The starting design was an 82-residue minibinder against a CENP-V/GFA domain-containing protein from an oomycete.

Target sequence: MDKTVVSHSGACHCKRVKFEFDAEGDLVAFDCNCSICAMKRNIHTIVPKTAFRLLEGEDVLTTYTFNTHIAKHKFCSVCGVATRFIARINPEAVGITIACIAPGTLNNVVVQTYDGRNLLSTVS

Starting binder: QSKARSFSFESDEAAFDALTSAMLMIQIMRQEGVSVQEITDDMIRRYLRKPEYRRIFREDLGMTEEEALEFVRAIVEKERRQ

Backbone model:
Amino acid sequence: MDKTVVSHSGACHCKRVKFEFDAEGDLVAFDCNCSICAMKRNIHTIVPKTAFRLLEGEDVLTTYTFNTHIAKHKFCSVCGVATRFIARINPEAVGITIACIAPGTLNNVVVQTYDGRNLLSTVS
Amino acid sequence: QSKARSFSFESDEAAFDALTSAMLMIQIMRQEGVSVQEITDDMIRRYLRKPEYRRIFREDLGMTEEEALEFVRAIVEKERRQ
Repeated sequence: MDKTVVSHSGACHCKRVKFEFDAEGDLVAFDCNCSICAMKRNIHTIVPKTAFRLLEGEDVLTTYTFNTHIAKHKFCSVCGVATRFIARINPEAVGITIACIAPGTLNNVVVQTYDGRNLLSTVS
Repeated sequence: QSKARSFSFESDEAAFDALTSAMLMIQIMRQEGVSVQEITDDMIRRYLRKPEYRRIFREDLGMTEEEALEFVRAIVEKERRQ
């Protein structure tokens, strides 16, 4: 019922990386089975870049990319927590790791699972 | 007799690119005050015709406007069932 956009806050485990982003209190998050996401157990919600603000910790953020043109994953070099990614072909898309979001502004998080190359398919 | 509906992509990267782009489109609509229940095909088409979405879906991913519409609509419908 509530469409109100709020400012969520979040951090890595050691709190050196701190950020904010604007979204509803009801979040839709996505669990994809690509190897990096599965290994990190990262589940993300997507927001536009203009809704995201890094507040602290740029100096400890490391960018991981692998292979060719895969998303840029940002993680804290001190505690190892990956706080967000930036999409490969759409740099306006920022994926926020939901486990890093402070709970005070969260009303509900719905997690949707996606199966690799056959998105939204029903397998017979 | 059963039919599987699928959106097959050439790579995990292409699938992820399509998914994140669709999710961003839907989130932008939400932030403009449009709930997922209110999203129509015409709204999706308007976004798909913007230069950035034409580049992503048609040029980079090789999807026609109608294929991209079906893909985004499927994600909208999945979110509505929540």

The structures here were computed, and every outcome reflects a prediction about the interface, not a measured affinity.

The binder's first helix lay across the target's sheet, with F16, T20, M23 and L24 against a largely hydrophobic surface formed by target F30, I46, P48 and F85. Binder D12 and D17 made salt bridges to target R117 and R88. The N-terminal strand and loop met target residues 117–119, helix 3 touched target I89 and N90, and helix 4 reached target V28, Q112 and Y114.

Each mutant was compared with the parent, meaning the best design up to that point. Substitutions always refer to the binder.

## Mutant 1

S6G, S8K, E13Y and G33D came first. S8 had hydrogen-bonded to target N118, E13 had grazed target T68 and R88, and the other two had no stable contacts. Predicted affinity came out even, so the parent stayed. Y13 rested on target F66 and I70, and D33 paired with target K3, while K8 lost the hydrogen bond. These peripheral changes may have been minor or may have cancelled out.

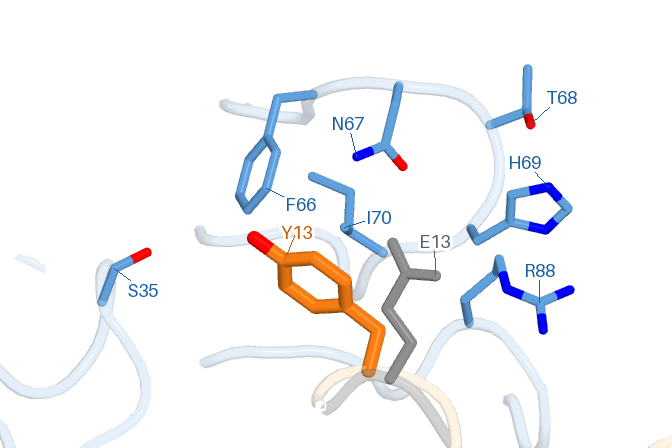
E13Y near target F66, I70 and R88, with the old side chain gray, the new one orange and target residues blue, as in all the close-ups. Dashes in these pictures mark polar contacts in a single prediction; the description keeps to bonds found in a majority of the models.

## Mutant 2

D12G, F16W, D60F and E79V replaced the salt bridge to target R117 and residues touching target F85, I89 and V28, respectively. Relative to the parent, the mutant was predicted to bind about the same, and it was set aside. W16 contacted target F30, C32, C34, C37 and F85, while F60 and V79 lay against target I89 and V28. The site around position 16 apparently had room for a larger ring, and the salt bridge looked dispensable in this combination.

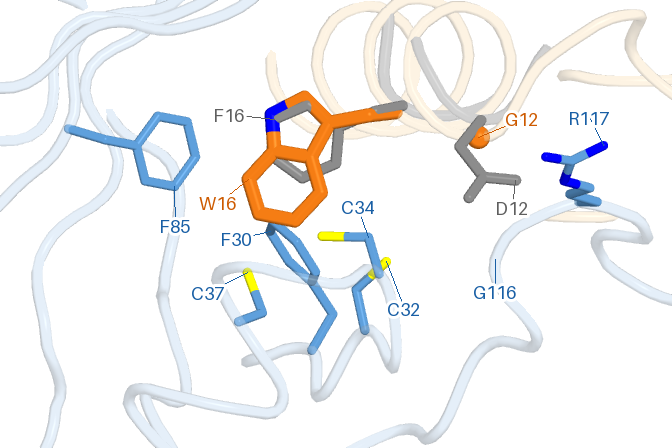
F16W and D12G with target F30, C32, C34, C37, F85 and R117.

## Mutant 3

This mutant combined R5W, T20D, R30E and E38W. T20 had sat on target I46 and F85, R30 had leaned on target E24, R5 had brushed target L120, and E38 had no lasting contact. The substitutions made modelled binding far worse, leaving no reliable pose. Burying aspartate against hydrophobic residues is a plausible cause, although R30E could also have brought like charges together.

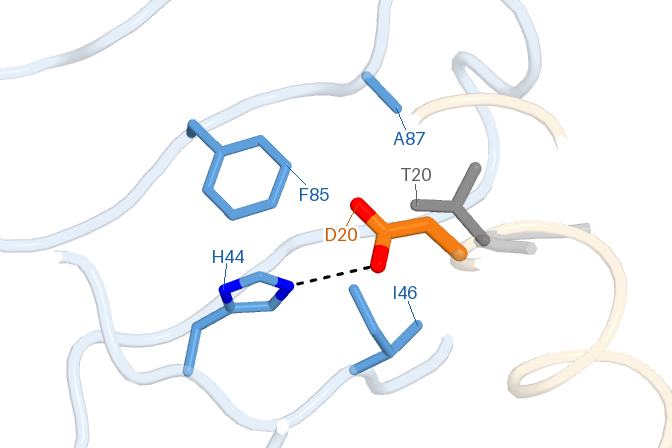
T20D with target H44, I46, F85 and A87.

## Mutant 4

F9Y, L24P, I56M and K78H all altered interface residues. F9 had met target R117 and L119, L24 target I46, P48, E92 and A93, I56 target I89 and N90, and K78 target residues 112–114. Predicted binding was far worse than the parent's, and the complex could not be modelled with confidence. Proline lacks the backbone NH that a helix needs, so L24P is a natural suspect, though it was not tested alone.

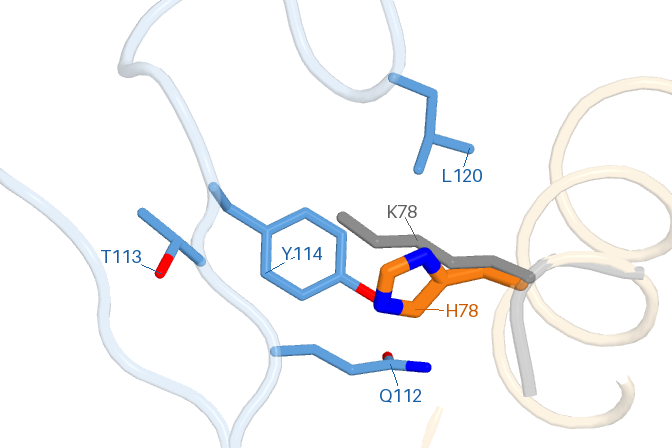
K78H, laid onto the parent's pose, with target Q112, T113 and Y114.

## Mutant 5

E10D changed a residue that skimmed target R117, and M23R one that lay on target F30 and I46. The result was parity in predicted affinity, and the parent was kept. R23 retained both contacts and hydrogen-bonded to target H44. Arginine's long aliphatic stem probably stood in for methionine while its charged tip found a polar partner.

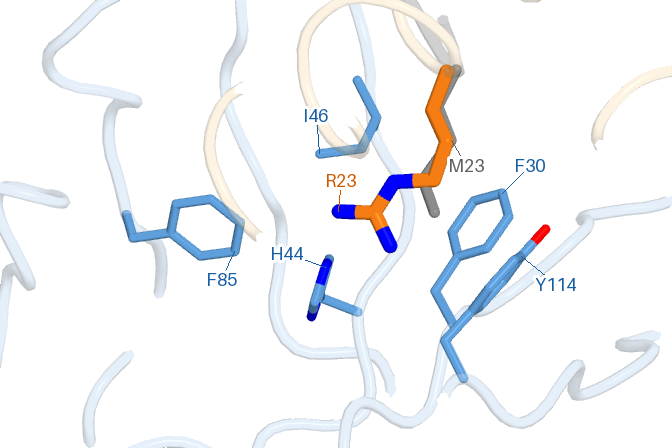
M23R with target F30, H44 and I46.

## Mutant 6

Next came R5S, S8D, L24H and Y53N. L24 had occupied the patch around target I46 and P48, and S8 had bonded to target N118, while R5 and Y53 had only marginal contacts. Computed affinity came out far behind the parent's, with no dependable pose. A polar histidine may have suited the leucine's site poorly, but losing Y53 could also have disturbed the binder's own fold.

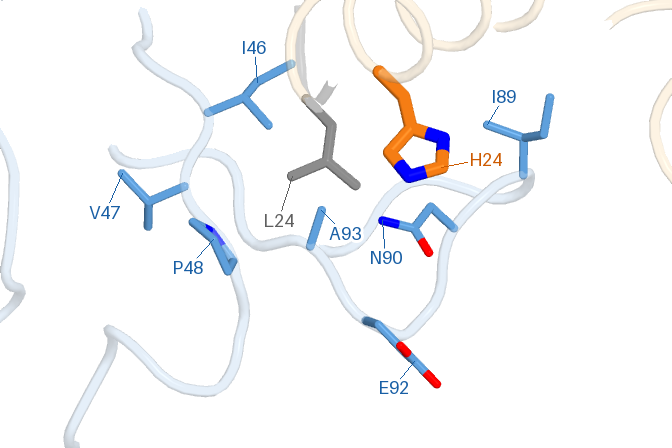
L24H with target I46, P48, E92 and A93.

## Mutant 7

R5Q accompanied A74G, I75W and E79I in helix 4. E79 had rested on target V28, R5 and I75 had grazed target L120 and Y114, and A74 had no regular partner. This mutant was expected to bind about as well as the parent, which stayed. W75 reached target F30, Q112 and Y114, and I79 kept target V28. However, K78 lost its packing on target Y114 and F9 its backbone bond to target R117, perhaps offsetting the added surface.

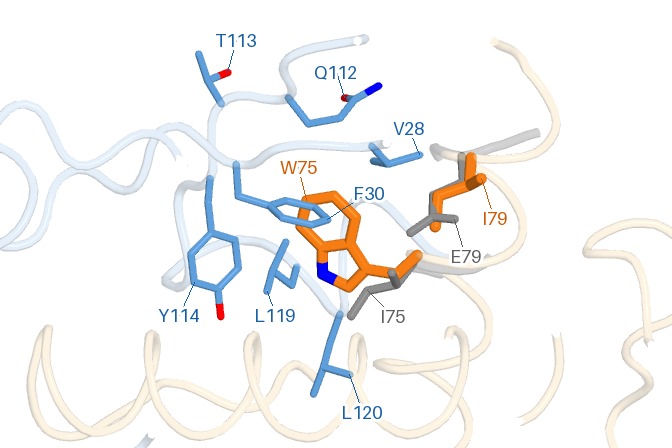
I75W and E79I with target V28, F30, Q112 and Y114.

## Mutant 8

A4L and Q82T sat near the ends of the chain. A4 had no stable contact, and Q82 had touched target V110 and Q112. The pair made no real difference to predicted binding and was dropped. L4 found no partner, while T82 kept target V110 and hydrogen-bonded to target Q112, apparently an even trade at the rim.

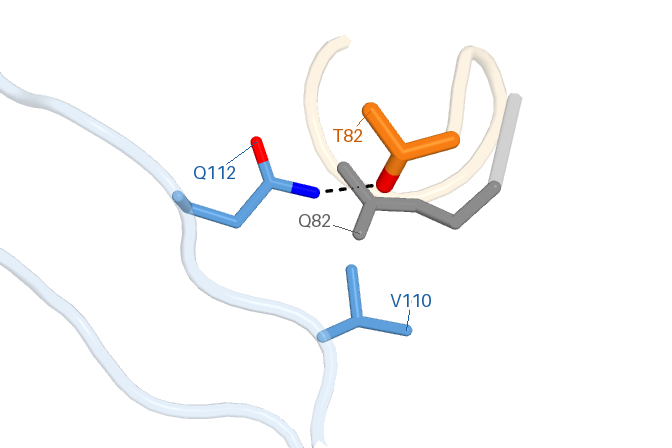
Q82T with target V110 and Q112.

## Mutant 9

T20Y, Q27L, S35E and E79L were made together. T20 had fitted against target I46 and F85, Q27 had skirted target A23 and residues 46–48, E79 had met target V28, and S35 had no firm contact. Modelled binding was far worse than the parent's, and no convincing pose emerged. Tyrosine may have been too bulky for the threonine's place. Together with T20D, this hinted at a need for something small and uncharged, though neither substitution was isolated.

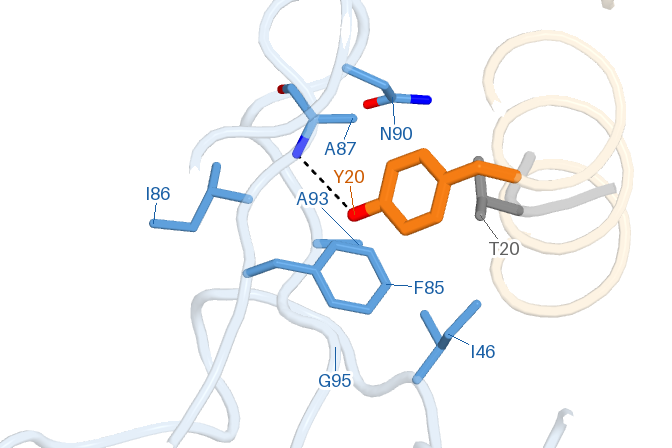
T20Y with target I46, F85, A87 and A93.

## Mutant 10

The substitutions were D12E, M23F, Y53F and E79Q. D12 had paired with target R117, M23 had covered target F30 and I46, Y53 had brushed target N90, and E79 had touched target V28. Predicted affinity showed a gain, and this became the parent, with all four carried forward.

F23 spread across target V28, A29, F30, I46 and Y114. E12 gave up the salt bridge, instead contacting target C34 and L120 and hydrogen-bonding to the backbone of target S35. F53 and Q79 kept their old partners. A flat ring filling the hydrophobic surface more completely is an attractive explanation, but E12 could share the credit.

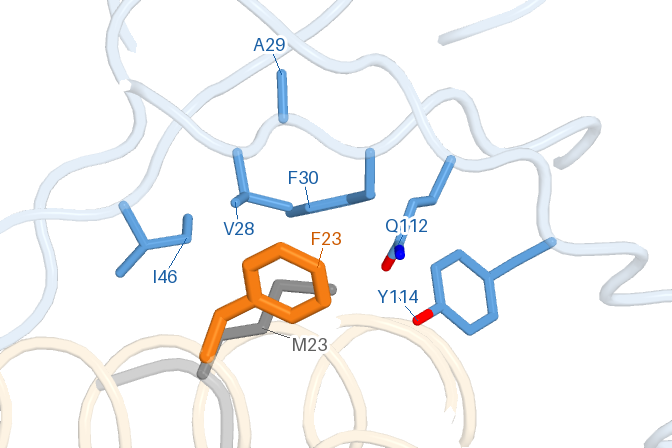
M23F with target V28, A29, F30, I46 and Y114.

## Mutant 11

E12T, F16M, Q27F and K78R were tried on the new parent. There, E12 had met target C34, S35 and L120, and F16 had nestled among target F30, C32, C34, C37 and F85. Q27 had bonded to target E24, and K78 had lain along target residues 112–114. Computed affinity came out level, so none was kept.

M16 held most of the phenylalanine's contacts, and R78 reproduced the lysine's, as might be expected of chemically similar replacements. T12 touched target C34, G116 and R117, and F27 settled on target A23, V47 and P48, without a net benefit.

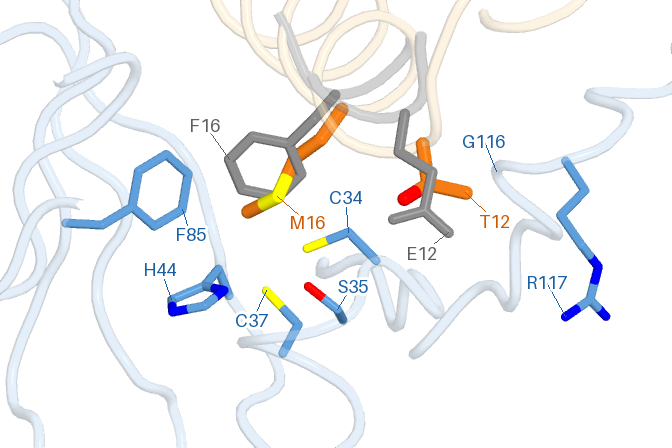
F16M and E12T with target C34, S35, C37, F85 and R117.

## Mutant 12

A15F enlarged a residue that had touched target L119, and I56A trimmed one that had touched target N90. Relative to the parent, the mutant was predicted to bind better, and both substitutions were carried forward into a new parent.

F15 lay against target C32, Y114, G116 and S121, and A56 against target I89. Binder F7 and F9 gained backbone hydrogen bonds to target S121 and L119, while K78 picked up target V123 and lost its bond to target T113. The ring probably filled space that alanine had left and may have helped the target's tail pair with the binder's strand. A contribution from I56A could not be excluded.

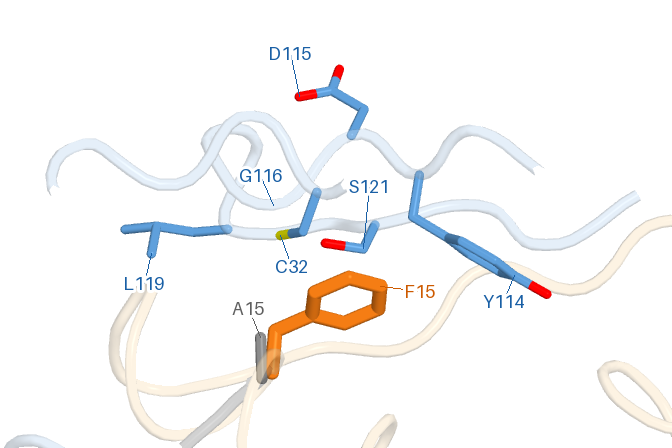
A15F with target C32, Y114, G116, L119 and S121.

## Mutant 13

This set was L19E, F23V, Q31K and Q82F. L19 and F23 had shared target F30 and Y114, Q31 had met target D22 and P48, and Q82 had touched target V110. The changes made predicted binding far worse, with no trustworthy pose. Placing a carboxylate on the hydrophobic face while shrinking its neighbour to valine probably undermined the central packing.

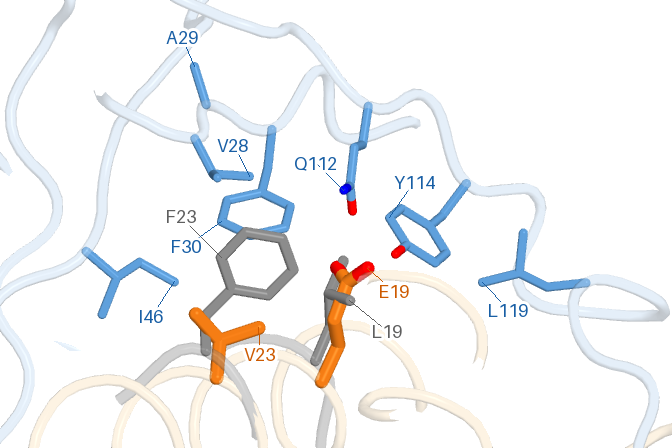
F23V and L19E with target V28, F30, I46 and Y114.

## Mutant 14

L24E replaced the leucine on target I46, P48, E92 and A93, and E52I a residue that only grazed target N90. Modelled binding was worse than the parent's, so the pair was discarded. Binder E24 retained only target A93, and I52 had no stable contact. Lost hydrophobic packing, perhaps with repulsion from target E92, is the likeliest reason, and it agrees with the results for mutants carrying proline or histidine at 24.

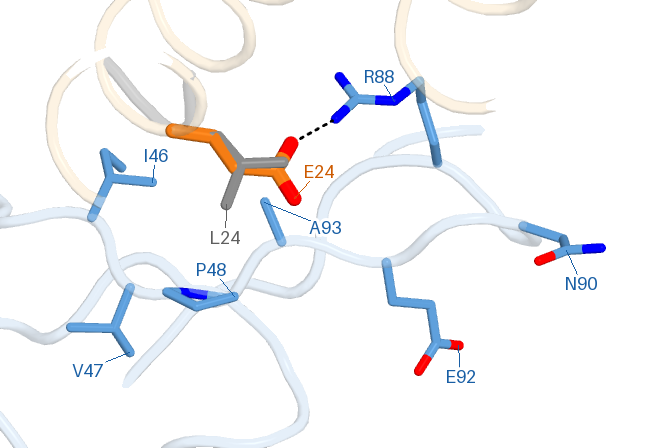
L24E with target I46, P48, E92 and A93.

## Mutant 15

S8A and E13F changed residues with only glancing contacts, to target L119 and L120 and to target H69 and I70, respectively. Predicted affinity remained at parity, and the parent stood. A8 still skimmed target L120, and F13 reached target F66. As with tyrosine earlier, a ring at this edge position seemed to add little.

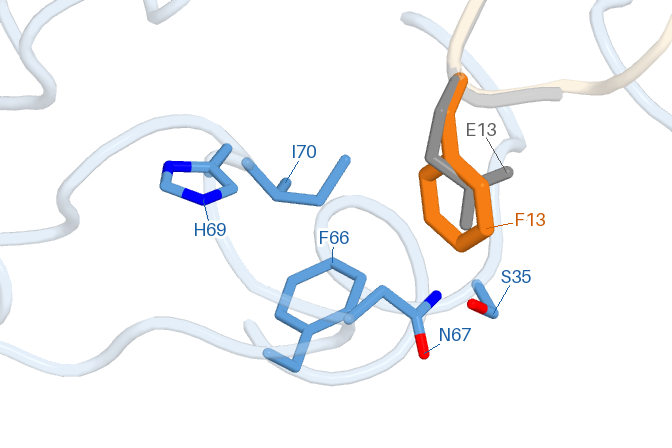
E13F with target F66, H69 and I70.

## Mutant 16

I28K, E52Q, K78Y and Q79L came next. I28 had rested on target P48, E52 had brushed target N90, K78 had stretched across target Q112, Y114 and V123, and Q79 had touched target V28. Predicted affinity came out far behind the parent's.

K28 formed a salt bridge with target E92, Q52 hydrogen-bonded to target N90 and E92, and L79 stayed on target V28. But Y78 kept only target Q112, the P48 contact at position 28 disappeared, and F7 and F9 lost their backbone bonds to the target's tail. The new polar contacts apparently could not make up for the lost packing and strand pairing.

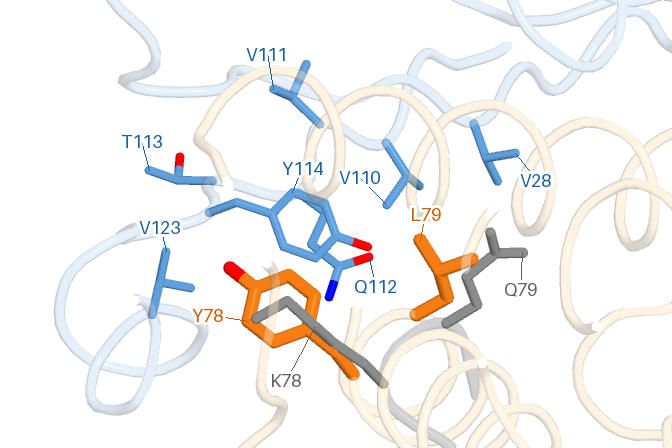
K78Y and Q79L with target V28, Q112, Y114 and V123.

## Mutant 17

F16Y, D17L, L19Q and K78Q all changed interface positions. F16 had sat beside the target's cysteines, D17 had paired with target R88, L19 had covered target F30 and Y114, and K78 had spanned target Q112, Y114 and V123. This mutant was expected to bind far worse than the parent, and its pose was unresolved. Because tryptophan had been tolerated at 16, size alone seems an unlikely cause. Added polarity at 16 and 19, or the lost salt bridge, could be responsible.

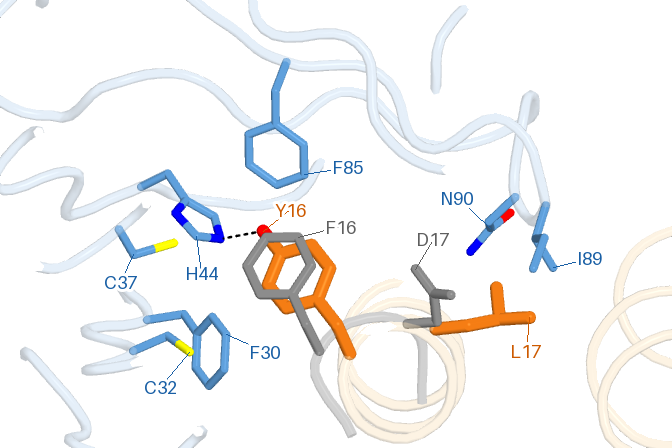
F16Y and D17L with target F30, C32, C37, F85 and I89.

## Mutant 18

E13F was paired with D60H. E13 had skirted target H69 and I70, and D60 had leaned on target I89. The pair left predicted binding essentially unchanged and was not kept. F13 again found target F66, and H60 stayed on target I89, suggesting that both positions were permissive.

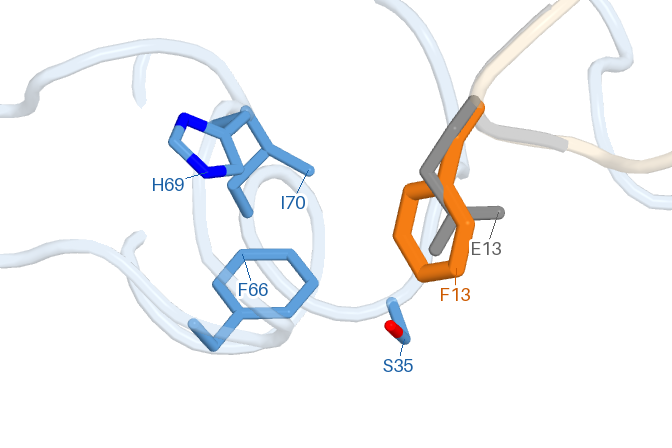
E13F with target S35, F66, H69 and I70.

## The resulting design

The best design was mutant 12, carrying D12E, A15F, M23F, Y53F, I56A and E79Q. It was predicted to bind far better than the start, with a confidently modelled interface.

Final binder: QSKARSFSFESEEAFFDALTSAFLMIQIMRQEGVSVQEITDDMIRRYLRKPEFRRAFREDLGMTEEEALEFVRAIVEKQRRQ

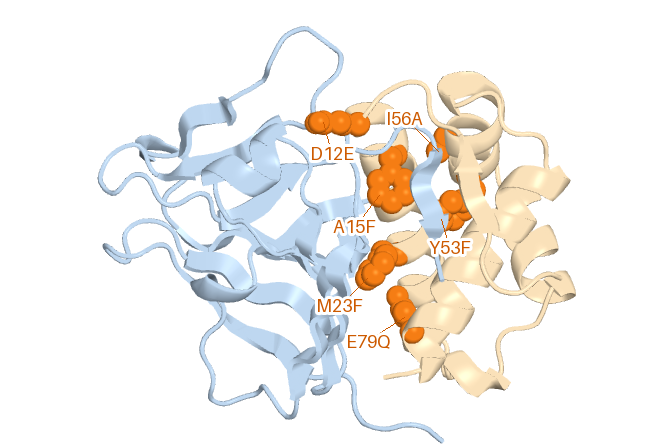
The whole final complex, with the target pale blue, the binder pale orange and the side chains that differ from the start as orange spheres.

## What this target wants

The predictions favored a continuous hydrophobic face on helix 1. Phenylalanine suited position 15, against target C32 and Y114, and position 23, against target V28, F30 and I46. Position 16 accepted phenylalanine, tryptophan or methionine. Leucine at 19 and 24 and the small threonine at 20 completed the face.

Around it, the favored design had D17 paired with target R88, E12 bonded to target S35, I28 on target P48, and the N-terminal strand paired with target L119, S121 and V123. A long basic side chain, lysine or arginine, suited position 78. Aromatic rings at 13 and 60 brought no evident gain.

The predictions argued against polar replacements at 19 and 24, charge or bulk at 20, proline within helix 1, and trading packing for salt bridges at the rim. Since every mutant carried several substitutions, these preferences remain inferences about the individual positions.